# Nanobody design against a bacterial SinR family protein

Target sequence: MMTTYIVTFEVNDDFKKNQLKEKLKQYSGYCPIHDNCWAVISDQSASQIRDFLSKDLPASERIFVIRSGIEAAWTNPYSTNNSEWLKERL

Starting nanobody, numbered sequentially rather than by an antibody scheme: QVQLQESGGGLVQAGGSLRLSCTTSGLTRYLFLVSWFRQAPGEEREFVGAIRVITGSTDYADSVKGRFTISRDNAKNTFYLQMNSLKTEDTAVYYCAARKNAGGYDPEDYDYWGQGTQVTVSS

Backbone model:
Amino acid sequence: MMTTYIVTFEVNDDFKKNQLKEKLKQYSGYCPIHDNCWAVISDQSASQIRDFLSKDLPASERIFVIRSGIEAAWTNPYSTNNSEWLKERL
Amino acid sequence: QVQLQESGGGLVQAGGSLRLSCTTSGLTRYLFLVSWFRQAPGEEREFVGAIRVITGSTDYADSVKGRFTISRDNAKNTFYLQMNSLKTEDTAVYYCAARKNAGGYDPEDYDYWGQGTQVTVSS
């Protein structure tokens, strides 16, 4: 069963950050929330997601993964469609 | 992990109709949009229409609005493009495509593409 996770990250190197974003796109669903925060859909655990995303990053970079809860709210989505994705999948 | 395959292309006279199919496999229920694009020789891929996977809402390019309809059959994992009142300018290779995230209809943002099926409309 697939669930939605929120992934936040602090990655200072633009090349490494873009590589991380390409990994996030490999999940069954994804939605950028802001430059350092994306939603993804996966059947993996939070720790499995963290391990996949972090394995090619320097140990100083930060990743936080949490399963989405019952309720969410946001401002200034990138588009109306991003807002609809979040309403449907969070 | 999603595969798309188009079928149903062929030769049809102007004013006629044709229905294309896009059969999907893999983890398709998490897709956001399934869309049709077309490409005539020497031109870039052009958006034709899209359907929201969960809601079933549709959107169409102005050039095909009122003539083309997108639908789906969940039991067959298949999306359809019904093309009516065909014109010679509808001649193109038609592609089924899907994207996992929200956004517009820029082909570069689509995650999965079919191989394409030729539609030829003769006068």
């Amino acid at each position: 069963m697939m669930t939605t996770y929120i992934v936040t990250f602090e990655v200072n190197d633009d090349f490494k950050k873009n590589q991380l974003k390409e990994k996030l796109k490999q999940y069954s669903g994804y939605c950028p929330i802001h430059d350092n925060c994306w939603a993804v859909i996966s059947d993996q655990s939070a720790s499995q997601i963290r391990d996949f995303l972090s394995k090619d990053l320097p140990a100083s970079e930060r990743i936080f993964v949490i399963r989405s809860g019952i309720e969410a709210a946001w401002t200034n989505p990138y588009s109306t469609n991003n807002s609809e994705w979040l309403k449907e999948r969070l | 992990q999603v595969q798309l395959q188009e079928s149903g292309g062929g030769l049809v006279q102007a004013g006629g109709s044709l229905r294309l199919s896009c059969t999907t496999s893999g983890l398709t229920r998490y897709l956001f949009l399934v869309s049709w694009f077309r490409q005539a020789p020497g031109e870039e891929r052009e958006f034709v229409g899209a359907i929201r996977v969960i809601t079933g809402s549709t959107d169409y390019a102005d050039s095909v609005k009122g003539r083309f309809t997108i639908s789906r059959d969940n039991a067959k994992n298949t999306f359809y493009l019904q093309m009516n009142s065909l014109k010679t300018e509808d001649t193109a290779v038609y592609y089924c495509a899907a994207r996992k995230n929200a956004g517009g209809y820029d082909p570069e943002d689509y995650d999965y593409w079919g191989q394409g099926t030729q539609v030829t409309v003769s006068s």

All structures and binding outcomes here are computational predictions, not measurements.

## 1. A102T

Binder A102, in CDR3, rests against target N81, N82 and W85. With threonine in its place, the predicted effect is strongly negative. No reliable complex emerges, possibly because a branched side chain crowds a space suited to a methyl group.

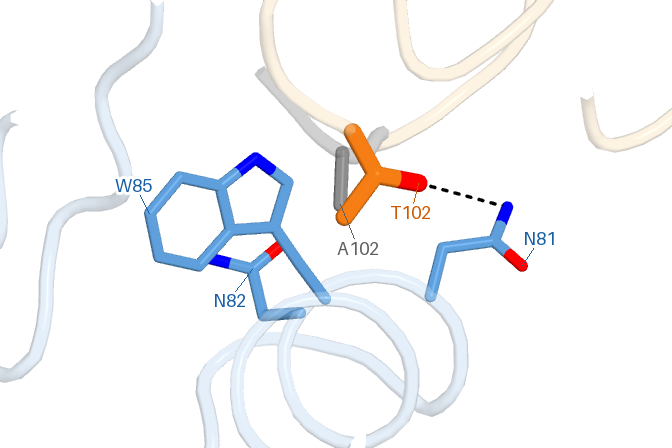
A102T beside target N81, N82 and W85, with the old side chain gray, the new one orange and target residues blue. The close-ups each come from a single predicted structure, whose polar contacts are dashed; the description keeps to bonds found in a majority of the models.

## 2. L27H

Histidine replaces binder L27, a CDR1 residue lying against target M2. The predicted effect is negative, and the binding mode becomes uncertain. A polar ring is probably a poorer partner for methionine than leucine is.

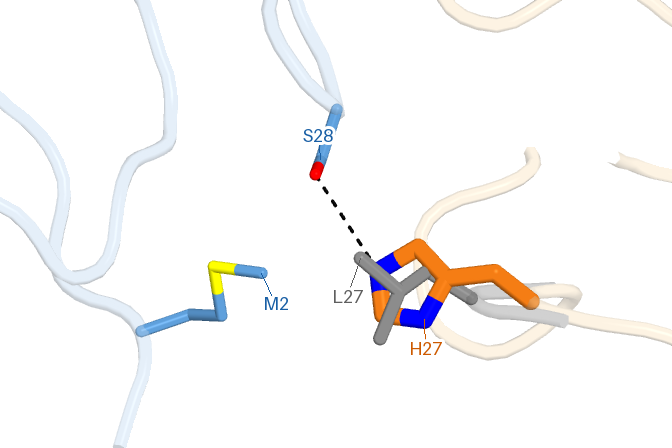
L27H with target M2 and S28.

## 3. N101W

Binder N101 in CDR3, which touches target Y30, becomes tryptophan. This candidate has a strongly negative predicted effect. The nanobody cannot be placed with confidence, suggesting that the fused rings are too bulky or awkwardly shaped for this spot.

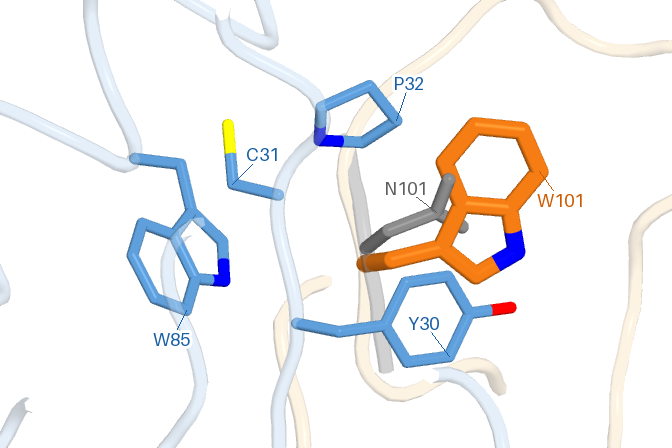
N101W with target Y30, C31, P32 and W85.

## 4. R99G

This mutation removes the side chain of binder R99, a CDR3 residue with no consistent target contact. The predicted effect is positive, and the candidate becomes the current lead. G99 has no consistent contact either, but binder K100 gains packing against target G29, and binder D111 against target Y30. Glycine may help indirectly by letting the loop settle differently.

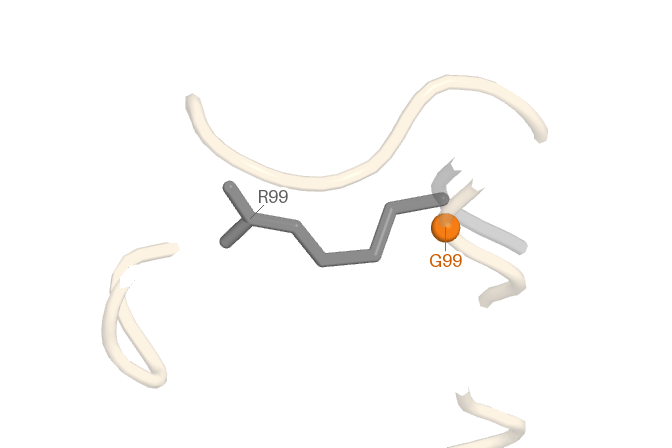
R99G, with no target residue close enough to draw.

## 5. R29S, N101Y and D109E

Three binder residues change: R29 in CDR1 to serine, and N101 and D109 in CDR3 to tyrosine and glutamate. In the current lead, R29 has no lasting target contact, N101 lies against target Y30, and D109 grazes that same ring. The predicted effect is roughly neutral, so none is carried forward.

Y101 spreads across target Y30, C31, P32, N82 and W85 and hydrogen-bonds to N82, while S29 and E109 only brush target R89 and Y30, respectively. The backbone hydrogen bond of binder G103 moves from target N81 to S79. Binder R52 trades its salt bridge with target E88 for a hydrogen bond to N81. Gains and losses may be cancelling.

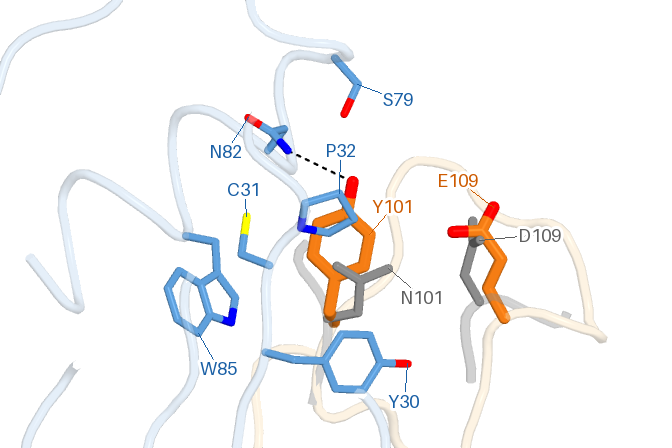
N101Y and D109E with target Y30, C31, P32, S79, N82 and W85.

## 6. R29S

Binder R29, which lacks a steady partner on the target, now becomes serine on its own. The predicted effect is negative. S29 makes marginal contact with target R89, and binder R52 again exchanges target E88 for N81. That lost salt bridge may explain the cost, and R29S may have held candidate 5 back.

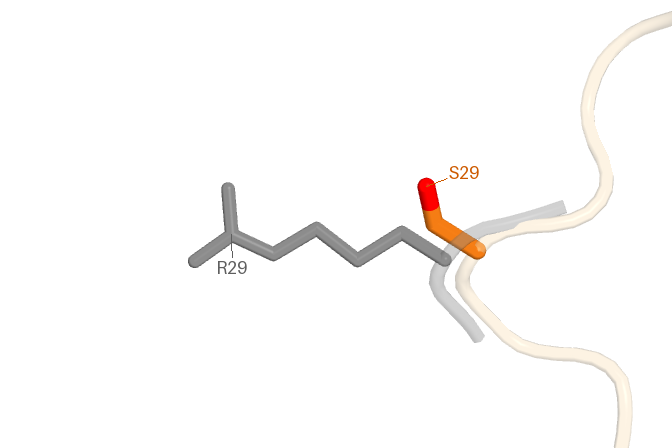
R29S, with no target residue near enough to show.

## 7. P107E

Glutamate replaces binder P107, a CDR3 residue that does not consistently reach the target. The result is a negative predicted effect. E107 finds no partner, and binder R52 gives up its salt bridge to target E88 for a hydrogen bond to N81. Any influence is probably indirect, perhaps through a looser loop.

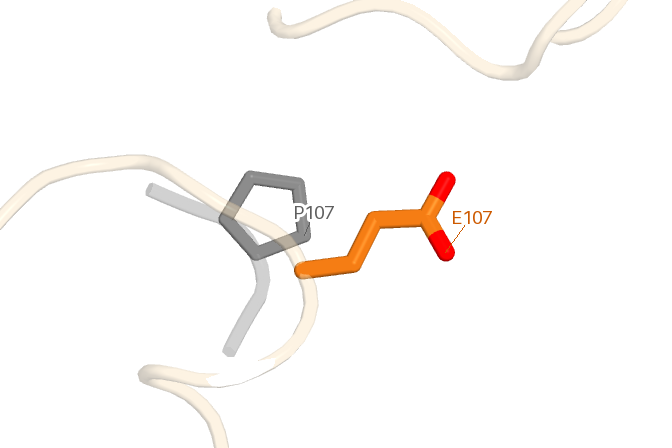
P107E, with no target residue within drawing range.

## 8. A102Y

Binder A102, which only grazes target N81 in the current lead, becomes tyrosine. The predicted effect is strongly negative, with no dependable bound structure. Together with A102T, this suggests that light contact does not mean spare room.

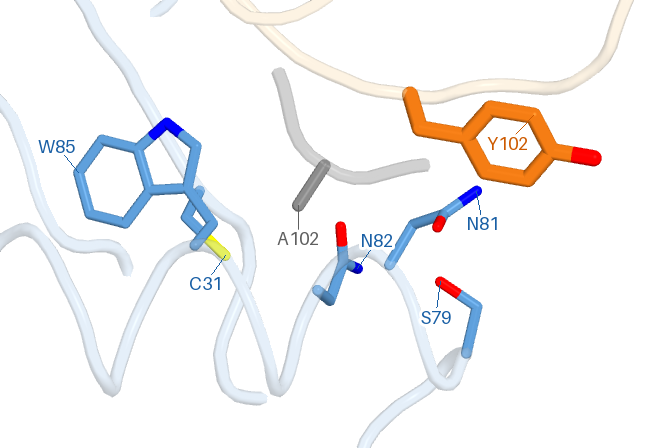
A102Y with target C31, S79, N81, N82 and W85.

## 9. Y30V

Valine replaces the binder's own Y30, a CDR1 residue that sits against target M2, S28 and I41 and makes a backbone hydrogen bond to R89. The mutation has a large negative predicted effect and leaves the complex poorly defined. Valine is likely too short to cover the surface that the ring spans.

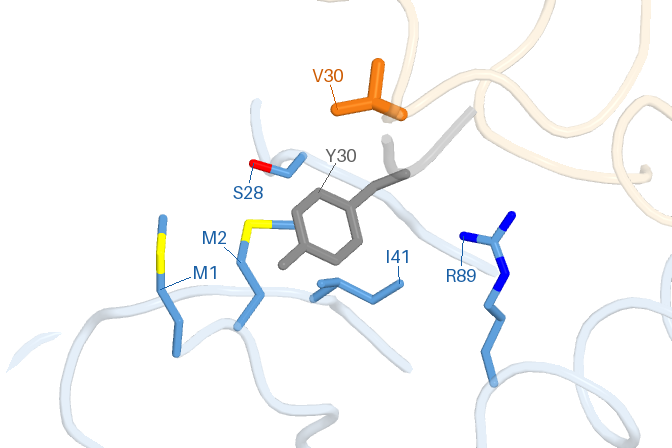
Binder Y30V with target M1, M2, S28, I41 and R89.

## 10. D111E

Binder D111 in CDR3 both touches and hydrogen-bonds to target Y30. Lengthening it to glutamate has a negative predicted effect. E111 keeps both interactions, but binder R52 switches from its salt bridge with target E88 to a hydrogen bond with N81. Accommodating the extra methylene may shift the nanobody on the target.

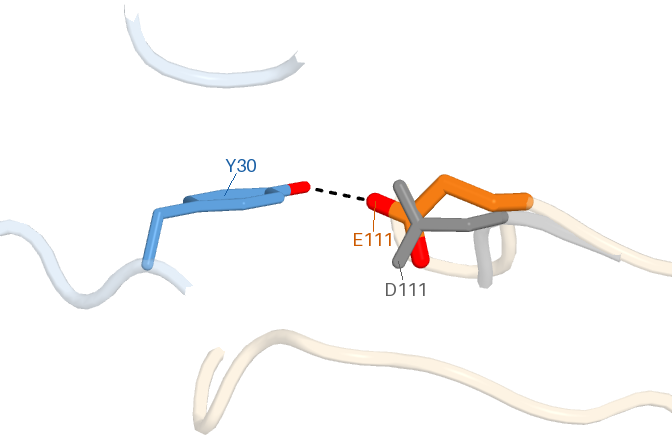
D111E with target Y30.

## 11. Y30Q, F32I and G104N

This candidate replaces two CDR1 rings and a CDR3 glycine. Binder Y30 contacts target M2, S28, I41 and R89, binder F32 lies against target N81, E84, W85 and E88, and binder G104 has no regular contact. The predicted effect is strongly negative, and no convincing complex forms. Losing both rings is a plausible cause, although the three mutations cannot be separated here.

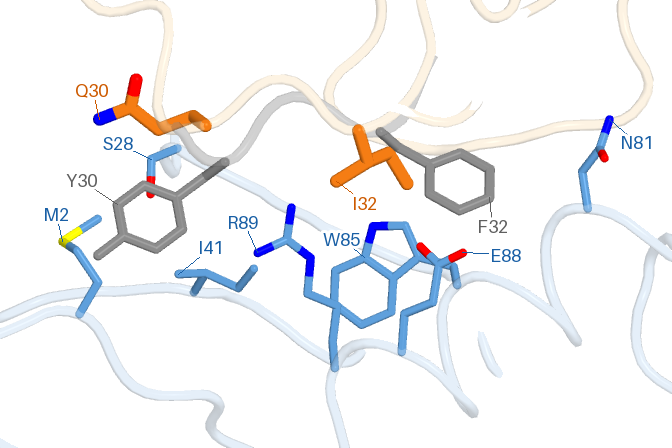
Binder Y30Q and F32I with target M2, S28, I41, N81, W85, E88 and R89.

## 12. A102K

Lysine takes the place of binder A102 and its faint contact with target N81. The predicted effect is strongly negative. The nanobody's placement is uncertain, so even a flexible side chain seems hard to fit here, and its charge may add a penalty.

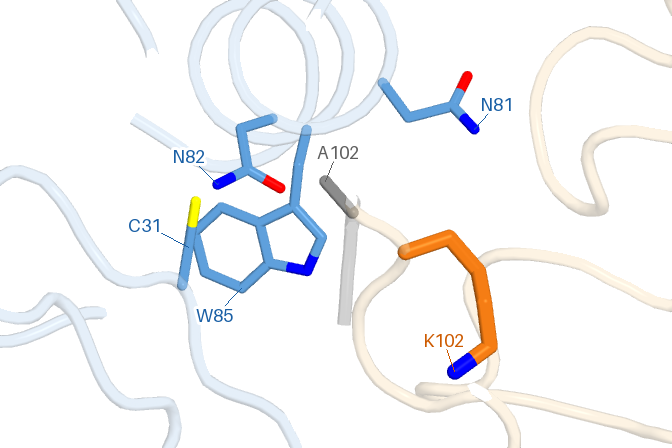
A102K with target C31, N81, N82 and W85.

## 13. A102P

The same binder alanine, just touching target N81, becomes proline. Here the predicted effect is negative, though less so than for the other replacements. P102 nestles against target N81, N82 and W85, and binder Y105 gains a hydrogen bond to N81. These added contacts do not explain the decline; the compact ring may fit while constraining the backbone unfavorably.

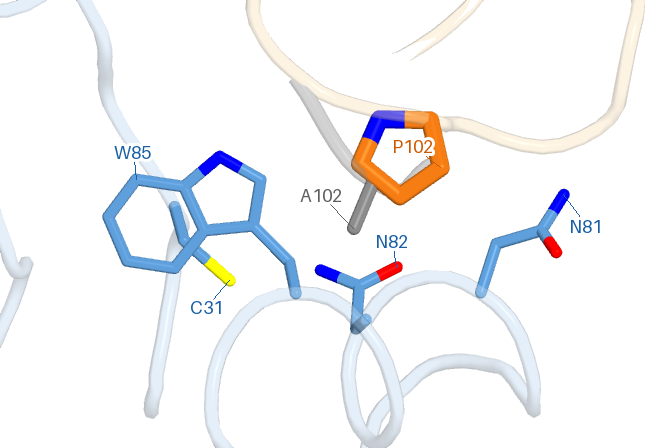
A102P with target C31, N81, N82 and W85.

## 14. F32Y

This mutation adds a hydroxyl to binder F32, whose ring meets target N81, E84, W85 and E88. Its predicted effect is negative, and no trustworthy pose results. The hydroxyl may lack room or a hydrogen-bond partner against this helix.

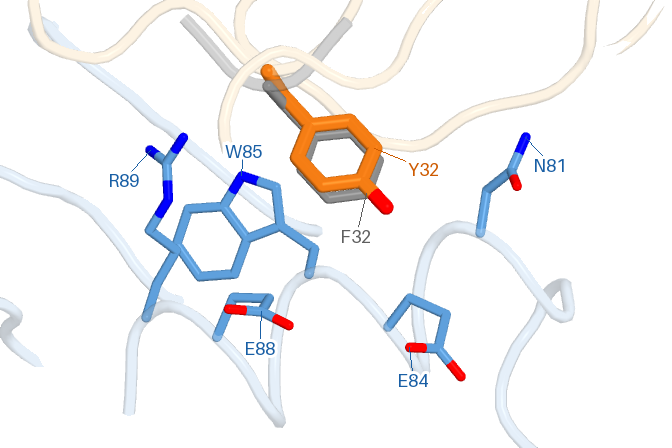
F32Y with target N81, E84, W85, E88 and R89.

## 15. F32L

Leucine replaces binder F32 against the same target helix. The predicted effect is negative. L32 still reaches target N81 and W85, but not E84 or E88. Binder R52 loses its packing against target E84 and its salt bridge to E88, and binder K100 loses its backbone hydrogen bond to target W85. New contacts from binder Y30 to target R89 and from binder R52 to target N81 apparently cannot make up for the smaller side chain.

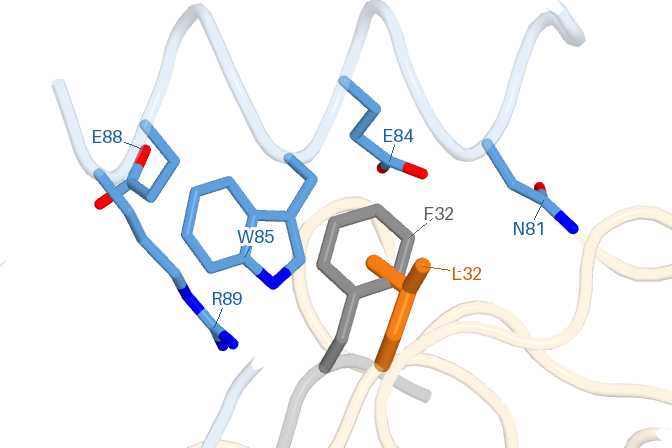
F32L with target N81, E84, W85, E88 and R89.

## 16. D111G

Glycine removes the side chain with which binder D111 touches and hydrogen-bonds to target Y30. A strongly negative predicted effect follows, without a well-defined complex. The missing hydrogen bond probably matters, and added backbone flexibility may contribute.

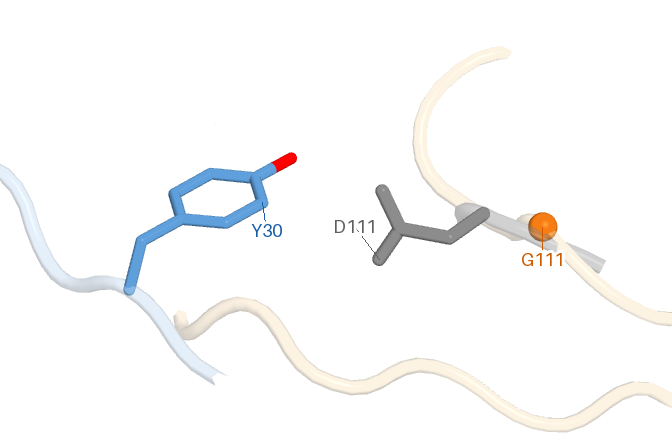
D111G with target Y30.

## 17. Y30R

Binder Y30, seated against target M2, S28 and I41, becomes arginine. The predicted effect is strongly negative, and the bound arrangement is unreliable. Arginine has the length that valine lacks, but a flexible, charged chain seems a poor substitute for a ring on this largely nonpolar patch.

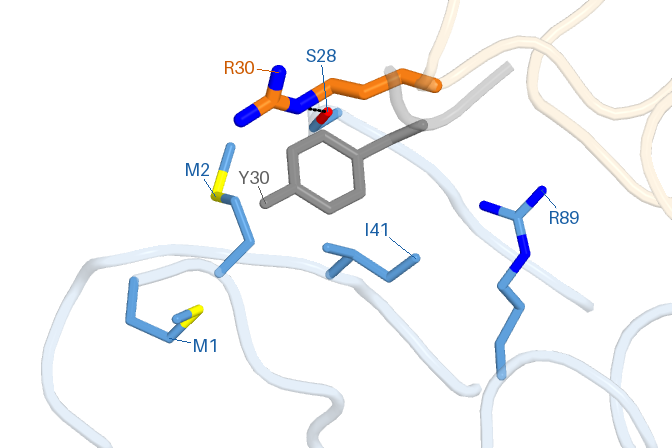
Binder Y30R with target M1, M2, S28, I41 and R89.

## 18. S57K, N101Y and P107E

Binder S57 in CDR2 becomes lysine, while N101 and P107 in CDR3 become tyrosine and glutamate. Of the old residues, only N101 has a steady contact, with target Y30. The predicted effect is positive, and all three mutations join R99G in the current lead.

Y101 again covers target Y30, C31, P32, N82 and W85, with a hydrogen bond to N82. K57 skims target E84, and E107 has no consistent partner. Binder G103 shifts its backbone hydrogen bond from target N81 to S79, and the packing gained in candidate 4 disappears.

Tyrosine's single ring and hydroxyl may suit a site that tryptophan does not, and unlike in candidate 5, binder R52 loses no salt bridge. Still, no single mutation can take the credit, and P107E alone has a negative predicted effect.

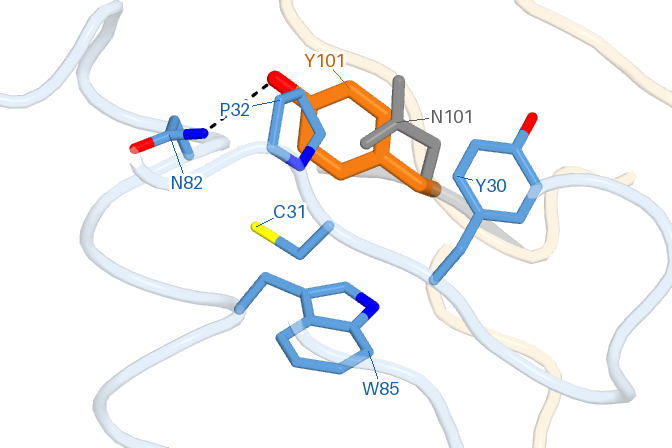
N101Y with target Y30, C31, P32, N82 and W85.

## 19. D109E

Binder D109 in CDR3, which has no persistent target contact in the current lead, is lengthened to glutamate. The predicted effect is positive, and the mutation is kept. E109 just reaches target Y30, a contact too slight to explain the gain by itself.

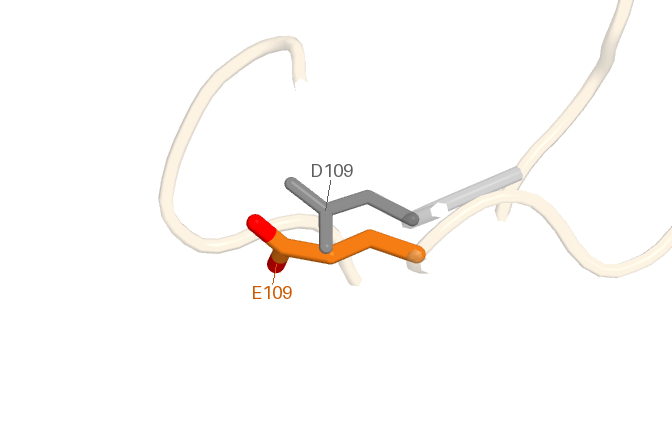
D109E, with no target residue close enough to draw.

## The best design and what the target favors

Candidate 19 is the best design overall, carrying R99G, S57K, N101Y, P107E and D109E. Relative to the start, the predicted effect is strongly positive, and the interface is modelled with confidence.

Final sequence: QVQLQESGGGLVQAGGSLRLSCTTSGLTRYLFLVSWFRQAPGEEREFVGAIRVITGKTDYADSVKGRFTISRDNAKNTFYLQMNSLKTEDTAVYYCAAGKYAGGYDEEEYDYWGQGTQVTVSS

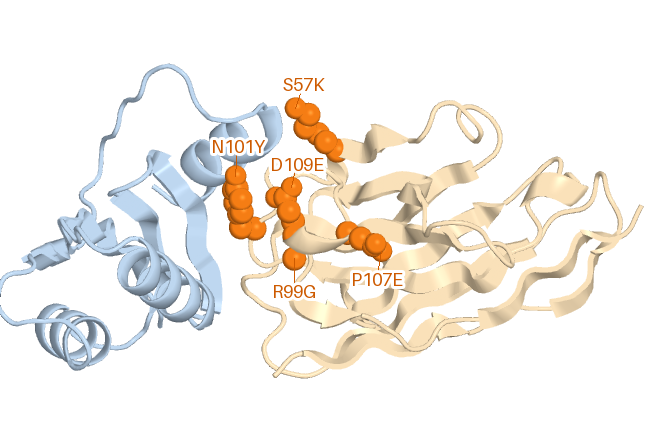
The whole final complex, with the target pale blue, the binder pale orange and side chains that differ from the start as orange spheres.

In CDR1, the predictions favor hydrophobic and aromatic side chains: binder L27 against target M2, binder Y30 across target M2, S28 and I41, and binder F32 against the target helix at N81, E84, W85 and R89. The backbone of binder L31 adds a hydrogen bond to target R89.

In CDR2, they favor a positive charge facing that helix's glutamates. Binder R52 forms a salt bridge with target E84 in the final model, and binder I54 rests against target E88. No candidate in which R52 trades its earlier E88 bridge for a hydrogen bond to target N81 improves on the current lead.

In CDR3, binder K100 hydrogen-bonds to the backbone of target K25 and Y27 and contacts S28, Y30 and W85. Next to it, the favored combination has tyrosine at 101 spanning the target's strand and helix, alanine at 102 and glycine at 103, the last two making backbone hydrogen bonds to target N81 and S79. Aspartate at binder position 111 is the preferred hydrogen-bond partner for target Y30. Glycine at 99 and glutamate at 109 are predicted to help despite little or no direct contact.

The predictions argue against enlarging binder A102, placing tryptophan at 101 or histidine at 27, removing the ring at 30, shrinking or hydroxylating F32, and lengthening or removing the side chain of D111. R29S and P107E are also unfavorable alone, although P107E is part of the best combination, so a mutation is best judged alongside the others it accompanies.